The target was a nuclear transport factor 2 family protein from Hymenobacter.

Target sequence: MKRTLCLLFFALSCTLAVGQQKAAAKAADSEKTKAALIQLDQDWGAATVRNDLAFVQKLVADDCLFTEADGTVGTKAEMMADMQSGKSKTISNQPTEYNVRLFGPDMAVIRHNITTTGTENGKDASGEFRRMHVLVRRDGRWQVIDSQSVRVGPVSMASKP

Starting binder sequence: MSKKNKDFKEHLKNQLKEAKKQGNKKAIKYVKKAMKKFKKSGNKFSSEEKAEIFLKSFSILYP

Here is the predicted structure of the unmutated complex.
């Protein structure tokens, strides 16, 4: 009777320990995925400064839309063409305040603050922005399918006409 | 010619320059074909046609 109760307690304790181990492994996998996505966004910012079209071609999905801080909406093709021509230039990026939300294994939302210097159509486009990126795992890799920027803080103004 | 069609023509020239820099024969052939087709159209493509050409050419330039 005592040995049977001890075996039952032990079996129940082992079941609870296995459950806790599985939950800890899932949490660690999620944190590893979030860290990888933060690194990917930082690499994207660095690639943009380098004007690295090869990186952008792989990261940005062909159907991606970009909502700019002025409310205009651009396509991947337009964004890459503007990078190639120099109509869009990023001189520096300093991202902070990352938040990553995972929605199953194949969808994520990255939100962060960023301080950027650069030009758009030859005009100063520097400023502080809050950015949101939607990413999906597609074709075995993370790809950006949507991106939006909102200007925060004081507006950096080029000379007015 | 509209500003967007003037920009598209300039972008095709930039893509040809990059393709030649890479020695990328497939990209050179594709971009030259796109330039001929654009010229035959009277230098006018829809936004959809321009996007399709760029997505294809960029995929060849940066596989």
């Amino acid at each position: 009777m005592k040995r049977t109760l001890c075996l039952l307690f032990f079996a129940l304790s082992c079941t609870l320990a296995v459950g806790q181990q599985k939950a800890a492994a899932k949490a660690a996998d999620s944190e590893k995925t979030k860290a990888a996505l933060i690194q990917l966004d930082q690499d994207w910012g660095a690639a943009t400064v380098r004007n690295d079209l090869a990186f952008v071609q792989k990261l940005v999905a062909d159907d991606c839309l970009f909502t700019e801080a002025d409310g205009t909406v651009g396509t991947k093709a337009e964004m890459m063409a503007d990078m190639q021509s120099g109509k869009s230039k990023t001189i520096s990026n300093q991202p902070t305040e990352y938040n990553v939300r995972l929605f199953g294994p194949d969808m994520a939302v990255i939100r962060h603050n960023i301080t950027t210097t650069g030009t758009e159509n030859g005009k100063d486009a520097s400023g502080e922005f809050r950015r949101m990126h939607v990413l999906v795992r597609r074709d075995g890799r993370w790809q950006v399918i949507d991106s939006q920027s909102v200007r925060v803080g004081p507006v950096s103004m080029a000379s007015k006409p | 010619m509209s500003k967007k069609n003037k920009d598209f023509k300039e972008h095709l020239k930039n893509q040809l320059k990059e393709a030649k820099k890479q020695g990328n024969k497939k990209a050179i052939k594709y971009v030259k074909k796109a330039m001929k087709k654009f010229k035959k159209s009277g230098n006018k493509f829809s936004s959809e046609e321009k996007a399709e050409i760029f997505l294809k050419s960029f995929s060849i330039l940066y596989p």

Every structure and outcome described here was computed, and none was measured.

## Mutant 1: E18R and L55V

Consider E18R with L55V, a pair predicted to weaken binding. E18, in the binder's first helix, had grazed target Q84, while L55, in its third helix, had rested against target D62, K76 and A77. The mutant could not be placed reliably on the target, so neither the charge reversal nor the shortened side chain could be singled out. The starting design remained the incumbent, the best design so far.

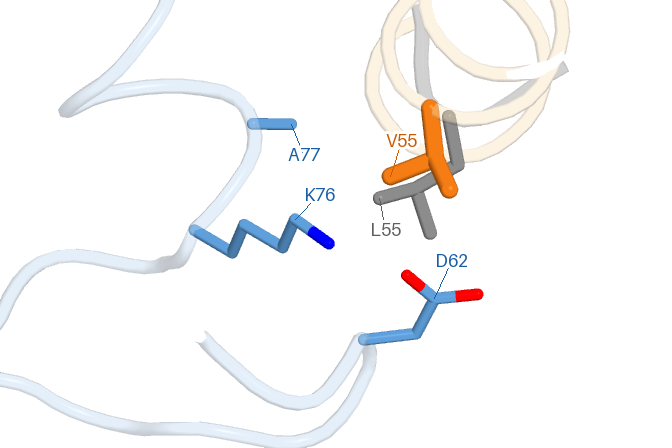
L55V near target D62, K76 and A77, with the mutant laid onto the earlier pose, the old side chain gray, the new one orange and target residues blue. Only one of the repeated predictions is pictured each time, with dashes for its possible hydrogen bonds; the text follows the consensus of the predictions, so the two can differ.

## Mutant 2: S47R

I'd call S47R a large gain in predicted binding. The binder's third-helix serine had made no lasting contact. Arginine hydrogen-bonded to the backbone of target V73 and formed a salt bridge with target E78. Its length and positively charged tip probably let it reach polar partners that serine could not. This mutant became the incumbent.

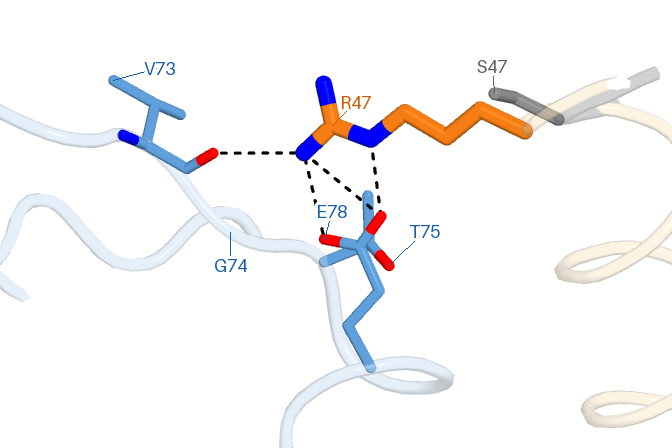
S47R with target V73, G74, T75 and E78.

## Mutant 3: Y62H

The computed result for Y62H was much weaker binding. Y62, in the binder's terminal loop, had lain against target L53, A54 and Q57, and histidine held none of them steadily. Binder F58 shifted from target A81 and Q84 toward L53, and new contacts by binder R47 and F54 did not compensate. The smaller, more polar ring seemed a poor cover for this partly nonpolar patch.

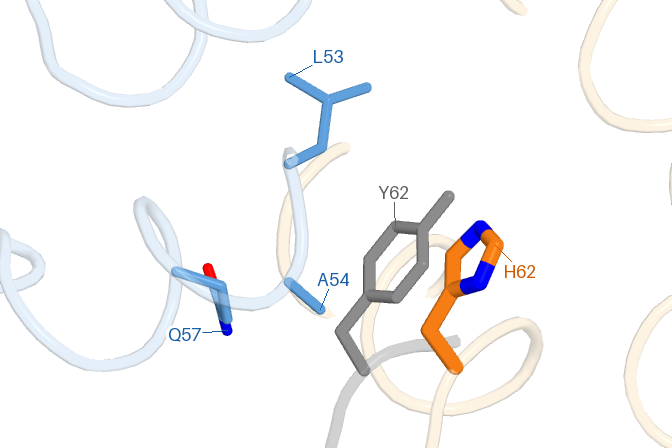
Y62H with target L53, A54 and Q57.

## Mutant 4: L55Y

What L55Y produced was far weaker predicted binding. The binder's tyrosine touched and hydrogen-bonded to target D62, but lost leucine's contacts with target K76 and A77. A hydrogen bond apparently could not replace leucine's fit across all three.

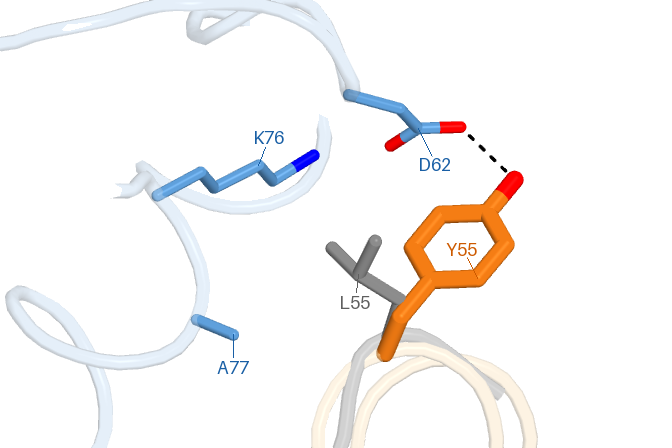
L55Y with target D62, K76 and A77.

## Mutant 5: F58Y

Consider F58Y, which sharply worsened modelled binding. The binder's third-helix phenylalanine had sat against target M80, A81 and Q84. With one hydroxyl added, no dependable pose emerged. Burying a polar group near methionine and alanine may have been costly, though there was no trustworthy structure to confirm it.

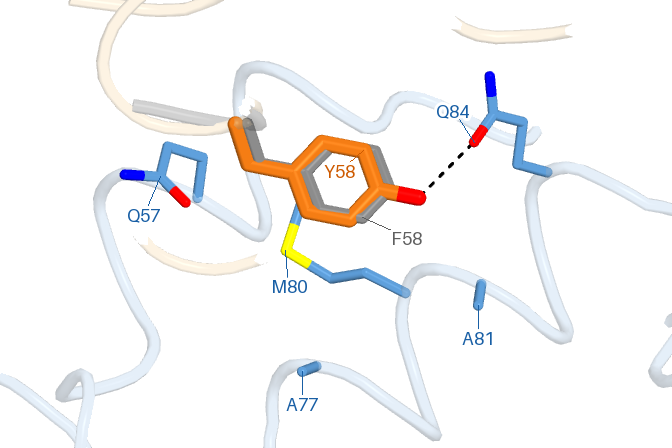
F58Y with target Q57, A77, M80, A81 and Q84.

## Mutant 6: L55F

I'd count L55F a heavy loss in predicted binding. Where the binder's leucine had met target D62, K76 and A77, phenylalanine left the whole pose uncertain. Both side chains are hydrophobic, which suggested that size and shape also mattered here.

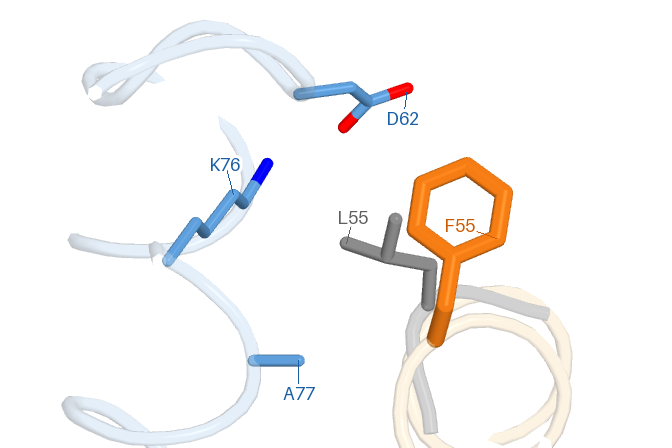
L55F with target D62, K76 and A77.

## Mutant 7: L55H

For L55H, the computation gave weaker binding, though the drop was milder than with tyrosine or phenylalanine. Like tyrosine, the binder's histidine touched and hydrogen-bonded to target D62 while giving up K76 and A77. Again, a ring seemed an inadequate substitute for leucine.

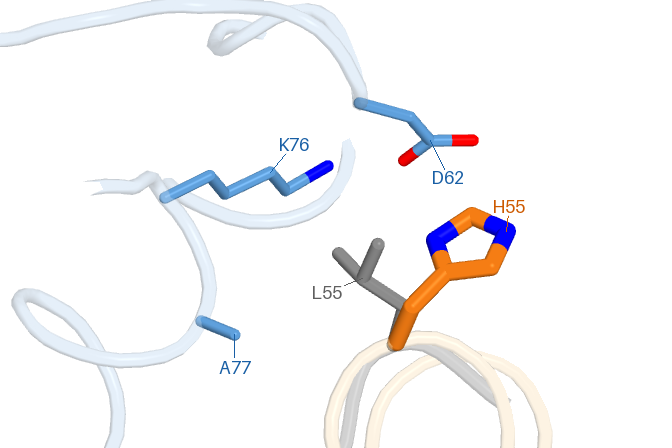
L55H with target D62, K76 and A77.

## Mutant 8: F54M

What F54M yielded was much tighter predicted binding. The binder's third-helix phenylalanine had pressed against target A77 and A81, which methionine only skimmed. Meanwhile, in the binder's first helix, N14 came to rest on target Q84 and Q15 hydrogen-bonded to it. The slimmer, flexible side chain may have let that helix settle closer. The mutant became the incumbent, with R47 retained.

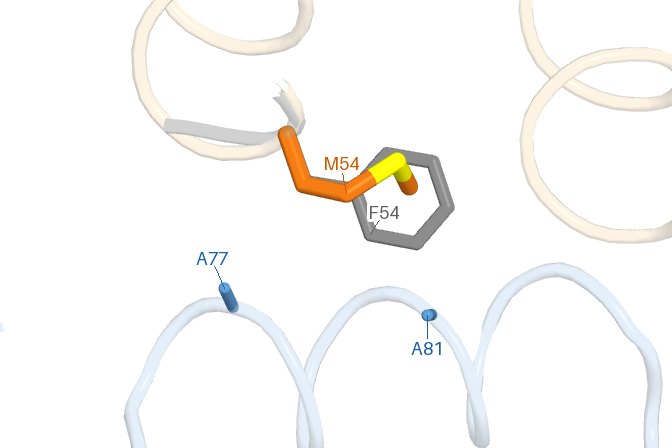
F54M with target A77 and A81.

## Mutant 9: L55D

Consider L55D, predicted to bind far more weakly. It replaced the binder leucine's contacts with target D62, K76 and A77 by a negative charge close to D62. Repulsion probably compounded the loss of nonpolar surface.

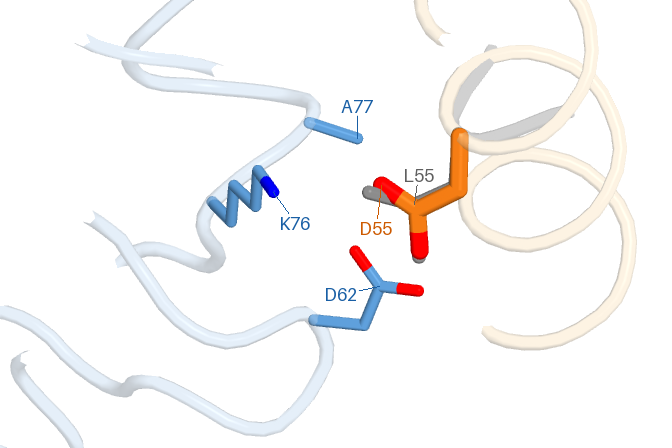
L55D with target D62, K76 and A77.

## Mutant 10: Q15E

I'd rate Q15E a large setback for modelled binding. The binder's glutamine had hydrogen-bonded to target Q84, which glutamate merely brushed. Binder N14 and F58 also lost Q84, although binder H11 gained a hydrogen bond to it and M54 closed onto target A77. Glutamate matches glutamine in size but carries a charge and lacks its hydrogen-bond donor, so the neutral amide probably mattered.

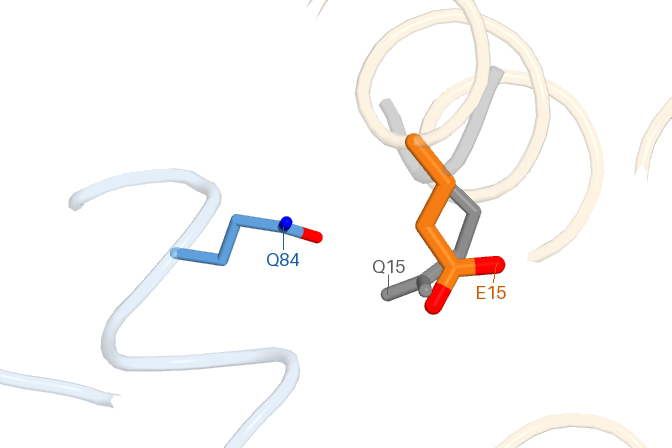
Q15E with target Q84.

## Mutant 11: D7A

Computed binding for D7A was weaker. In the incumbent, this first-helix aspartate of the binder had only a marginal contact with target K87, and alanine had no persistent partner. So faint a lost contact did not readily explain the decline.

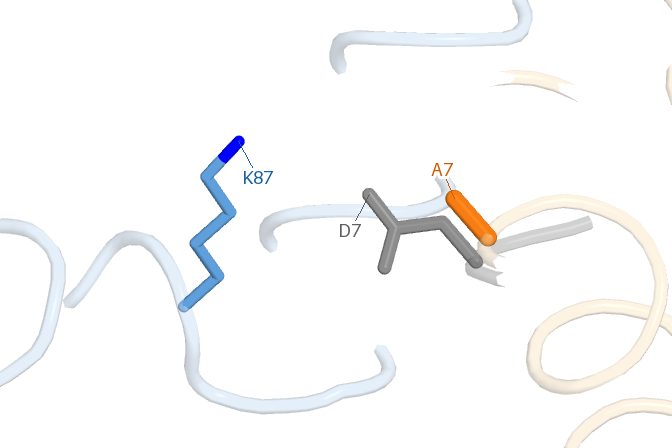
D7A with target K87.

## Mutant 12: E18V

What E18V brought was weaker predicted binding. The binder's valine made firmer contact with target Q84 than glutamate had, but binder N14 lost its own. The trade may have been unfavorable, and valine is also less suited to a helix.

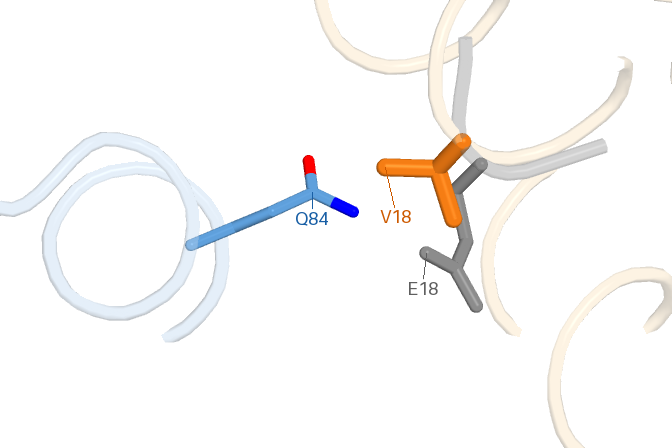
E18V with target Q84.

## Mutant 13: Y62M

Consider Y62M, which lowered predicted affinity. The binder's methionine kept tyrosine's contacts with target L53, A54 and Q57, while binder N14 slipped off target Q84. A flexible nonpolar chain could thus reach the patch, but perhaps fitted it less well than tyrosine's flat ring.

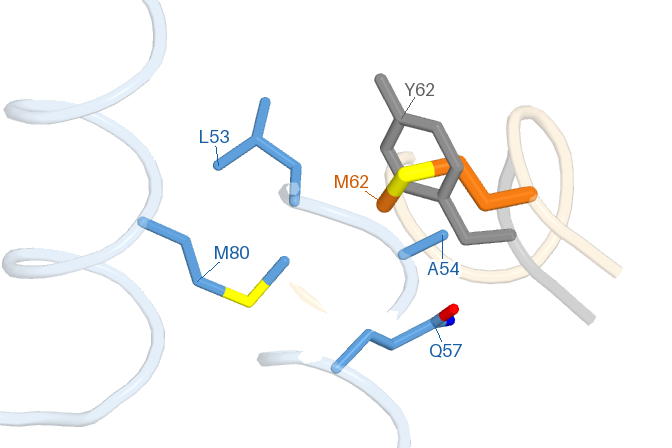
Y62M with target L53, A54, Q57 and M80.

## Mutant 14: Y62K

I'd call Y62K a severe loss in computed binding. The binder's lysine abandoned target L53, A54 and Q57. Binder R47 lost both its bond to target V73 and its salt bridge to E78, which paired with binder K4 instead, and binder N14 left target Q84. Such distant effects suggested that tyrosine had helped anchor the whole pose.

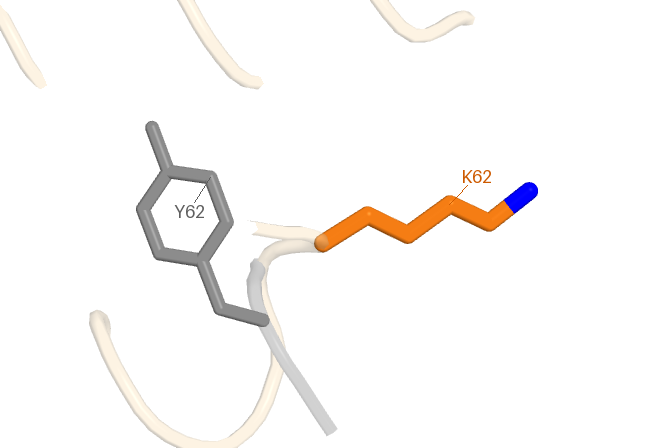
Y62K, with the old binder laid onto the new pose and no target residue near enough to draw.

## Mutant 15: L55Y and Y62W

The calculation for L55Y with Y62W gave much weaker binding. This time binder Y55 kept target D62, K76 and A77 and hydrogen-bonded to the D62 backbone, while binder W62 added target M80 to L53, A54 and Q57. Binder F58, however, moved from target A81 and Q84 to Q57 and A77, perhaps displaced by the larger rings. L55Y alone had already fared badly in an earlier incumbent, so tryptophan's own effect remained unknown.

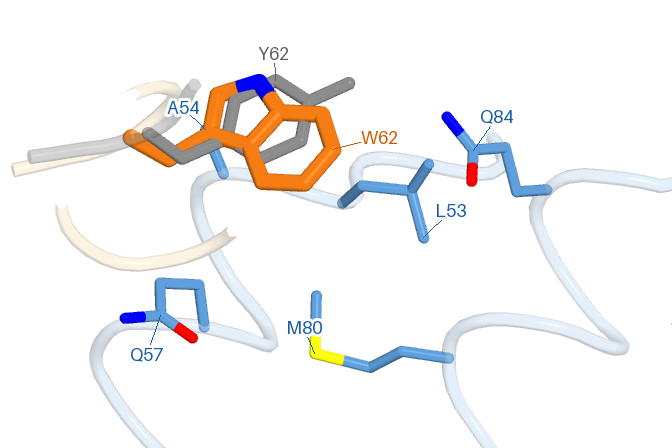
Y62W with target L53, A54, Q57, M80 and Q84.

## Mutant 16: H11K and L55I

What H11K and L55I together produced was far weaker modelled binding. Lysine in the binder's first helix kept histidine's contact with target A81, and isoleucine kept leucine's with target D62, K76 and A77. Only the contact of binder N14 with target Q84 disappeared. That hardly explained so large a fall, and neither change could be blamed individually.

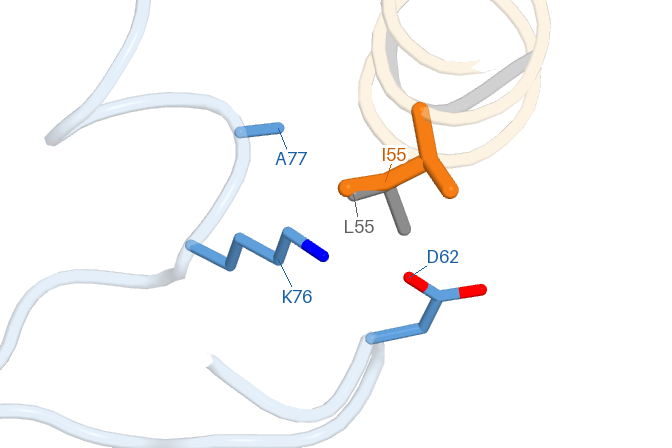
L55I with target D62, K76 and A77.

## Mutant 17: D7E and A51D

Consider D7E with A51D, a combination predicted to tighten binding. The binder's longer glutamate turned a faint contact with target K87 into a salt bridge. In the binder's third helix, A51 had only grazed target A77, whereas aspartate lay against target T75 and hydrogen-bonded to it. These gains apparently outweighed two like-charge pairings, binder D51 near target E78 and binder K4 near target K87. Both changes passed into the new incumbent, their separate shares unresolved.

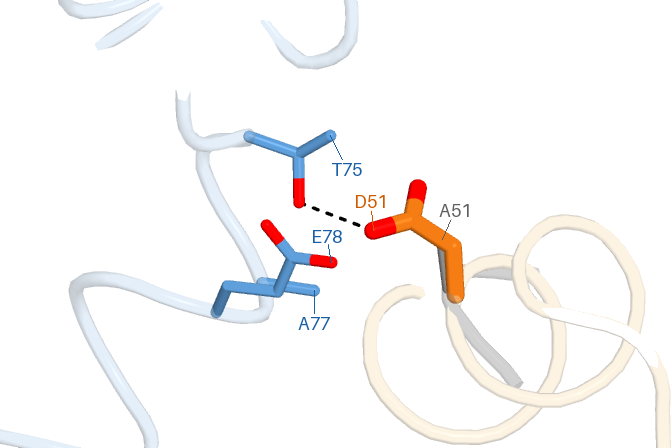
A51D with target T75, A77 and E78.

## Mutant 18: E7I

I'd call E7I about neutral for predicted binding. The binder's isoleucine lost the salt bridge to target K87 and found no stable partner, but binder K4 also ceased to sit near that lysine. Either the effects cancelled or the bridge contributed little, which hinted that D51 mattered in the previous gain. The incumbent kept E7.

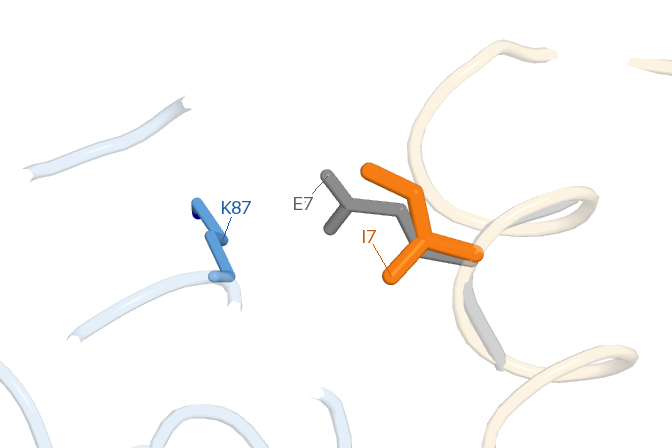
E7I with target K87.

## What the predictions favored

The best design overall was mutant 17, which carried D7E, S47R, A51D and F54M. It had a confidently modelled interface and far better predicted binding than the start.

Final binder sequence: MSKKNKEFKEHLKNQLKEAKKQGNKKAIKYVKKAMKKFKKSGNKFSREEKDEIMLKSFSILYP

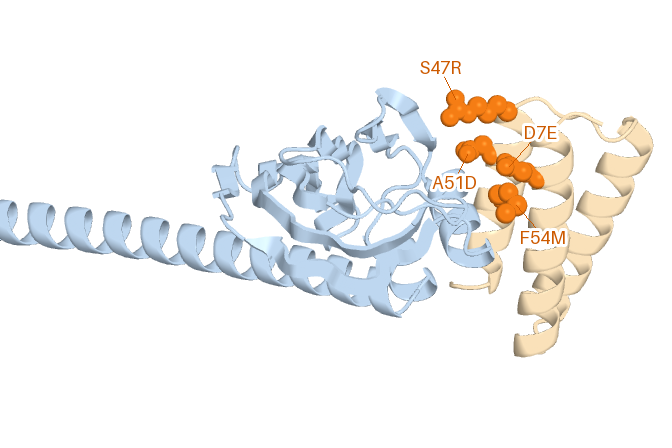
The whole final complex, with the target pale blue, the binder pale orange and side chains that differ from the start as orange spheres.

The predictions favored three closely fitted binder side chains: leucine at 55 against target D62, K76 and A77, phenylalanine at 58 against M80, A81 and Q84, and tyrosine at 62 against L53, A54 and Q57. At binder position 54, they preferred methionine to the bulkier phenylalanine.

Around this core, they favored polar side chains with matching partners. Binder R47 reached the target's V73 backbone and E78, and the neutral amide of binder Q15 bonded to target Q84, supported by binder N14. Binder D51 bonded to target T75, though it was never tested alone. Binder position 7 did not require a charge, since isoleucine did about as well as glutamate.

The changes to avoid in the binder, by these predictions, were rings or a negative charge at 55, a hydroxyl at 58, histidine, lysine or methionine at 62, glutamate at 15, valine at 18 and alanine at 7. A new contact was no guarantee of better modelled binding, especially when existing contacts with target Q84 were lost.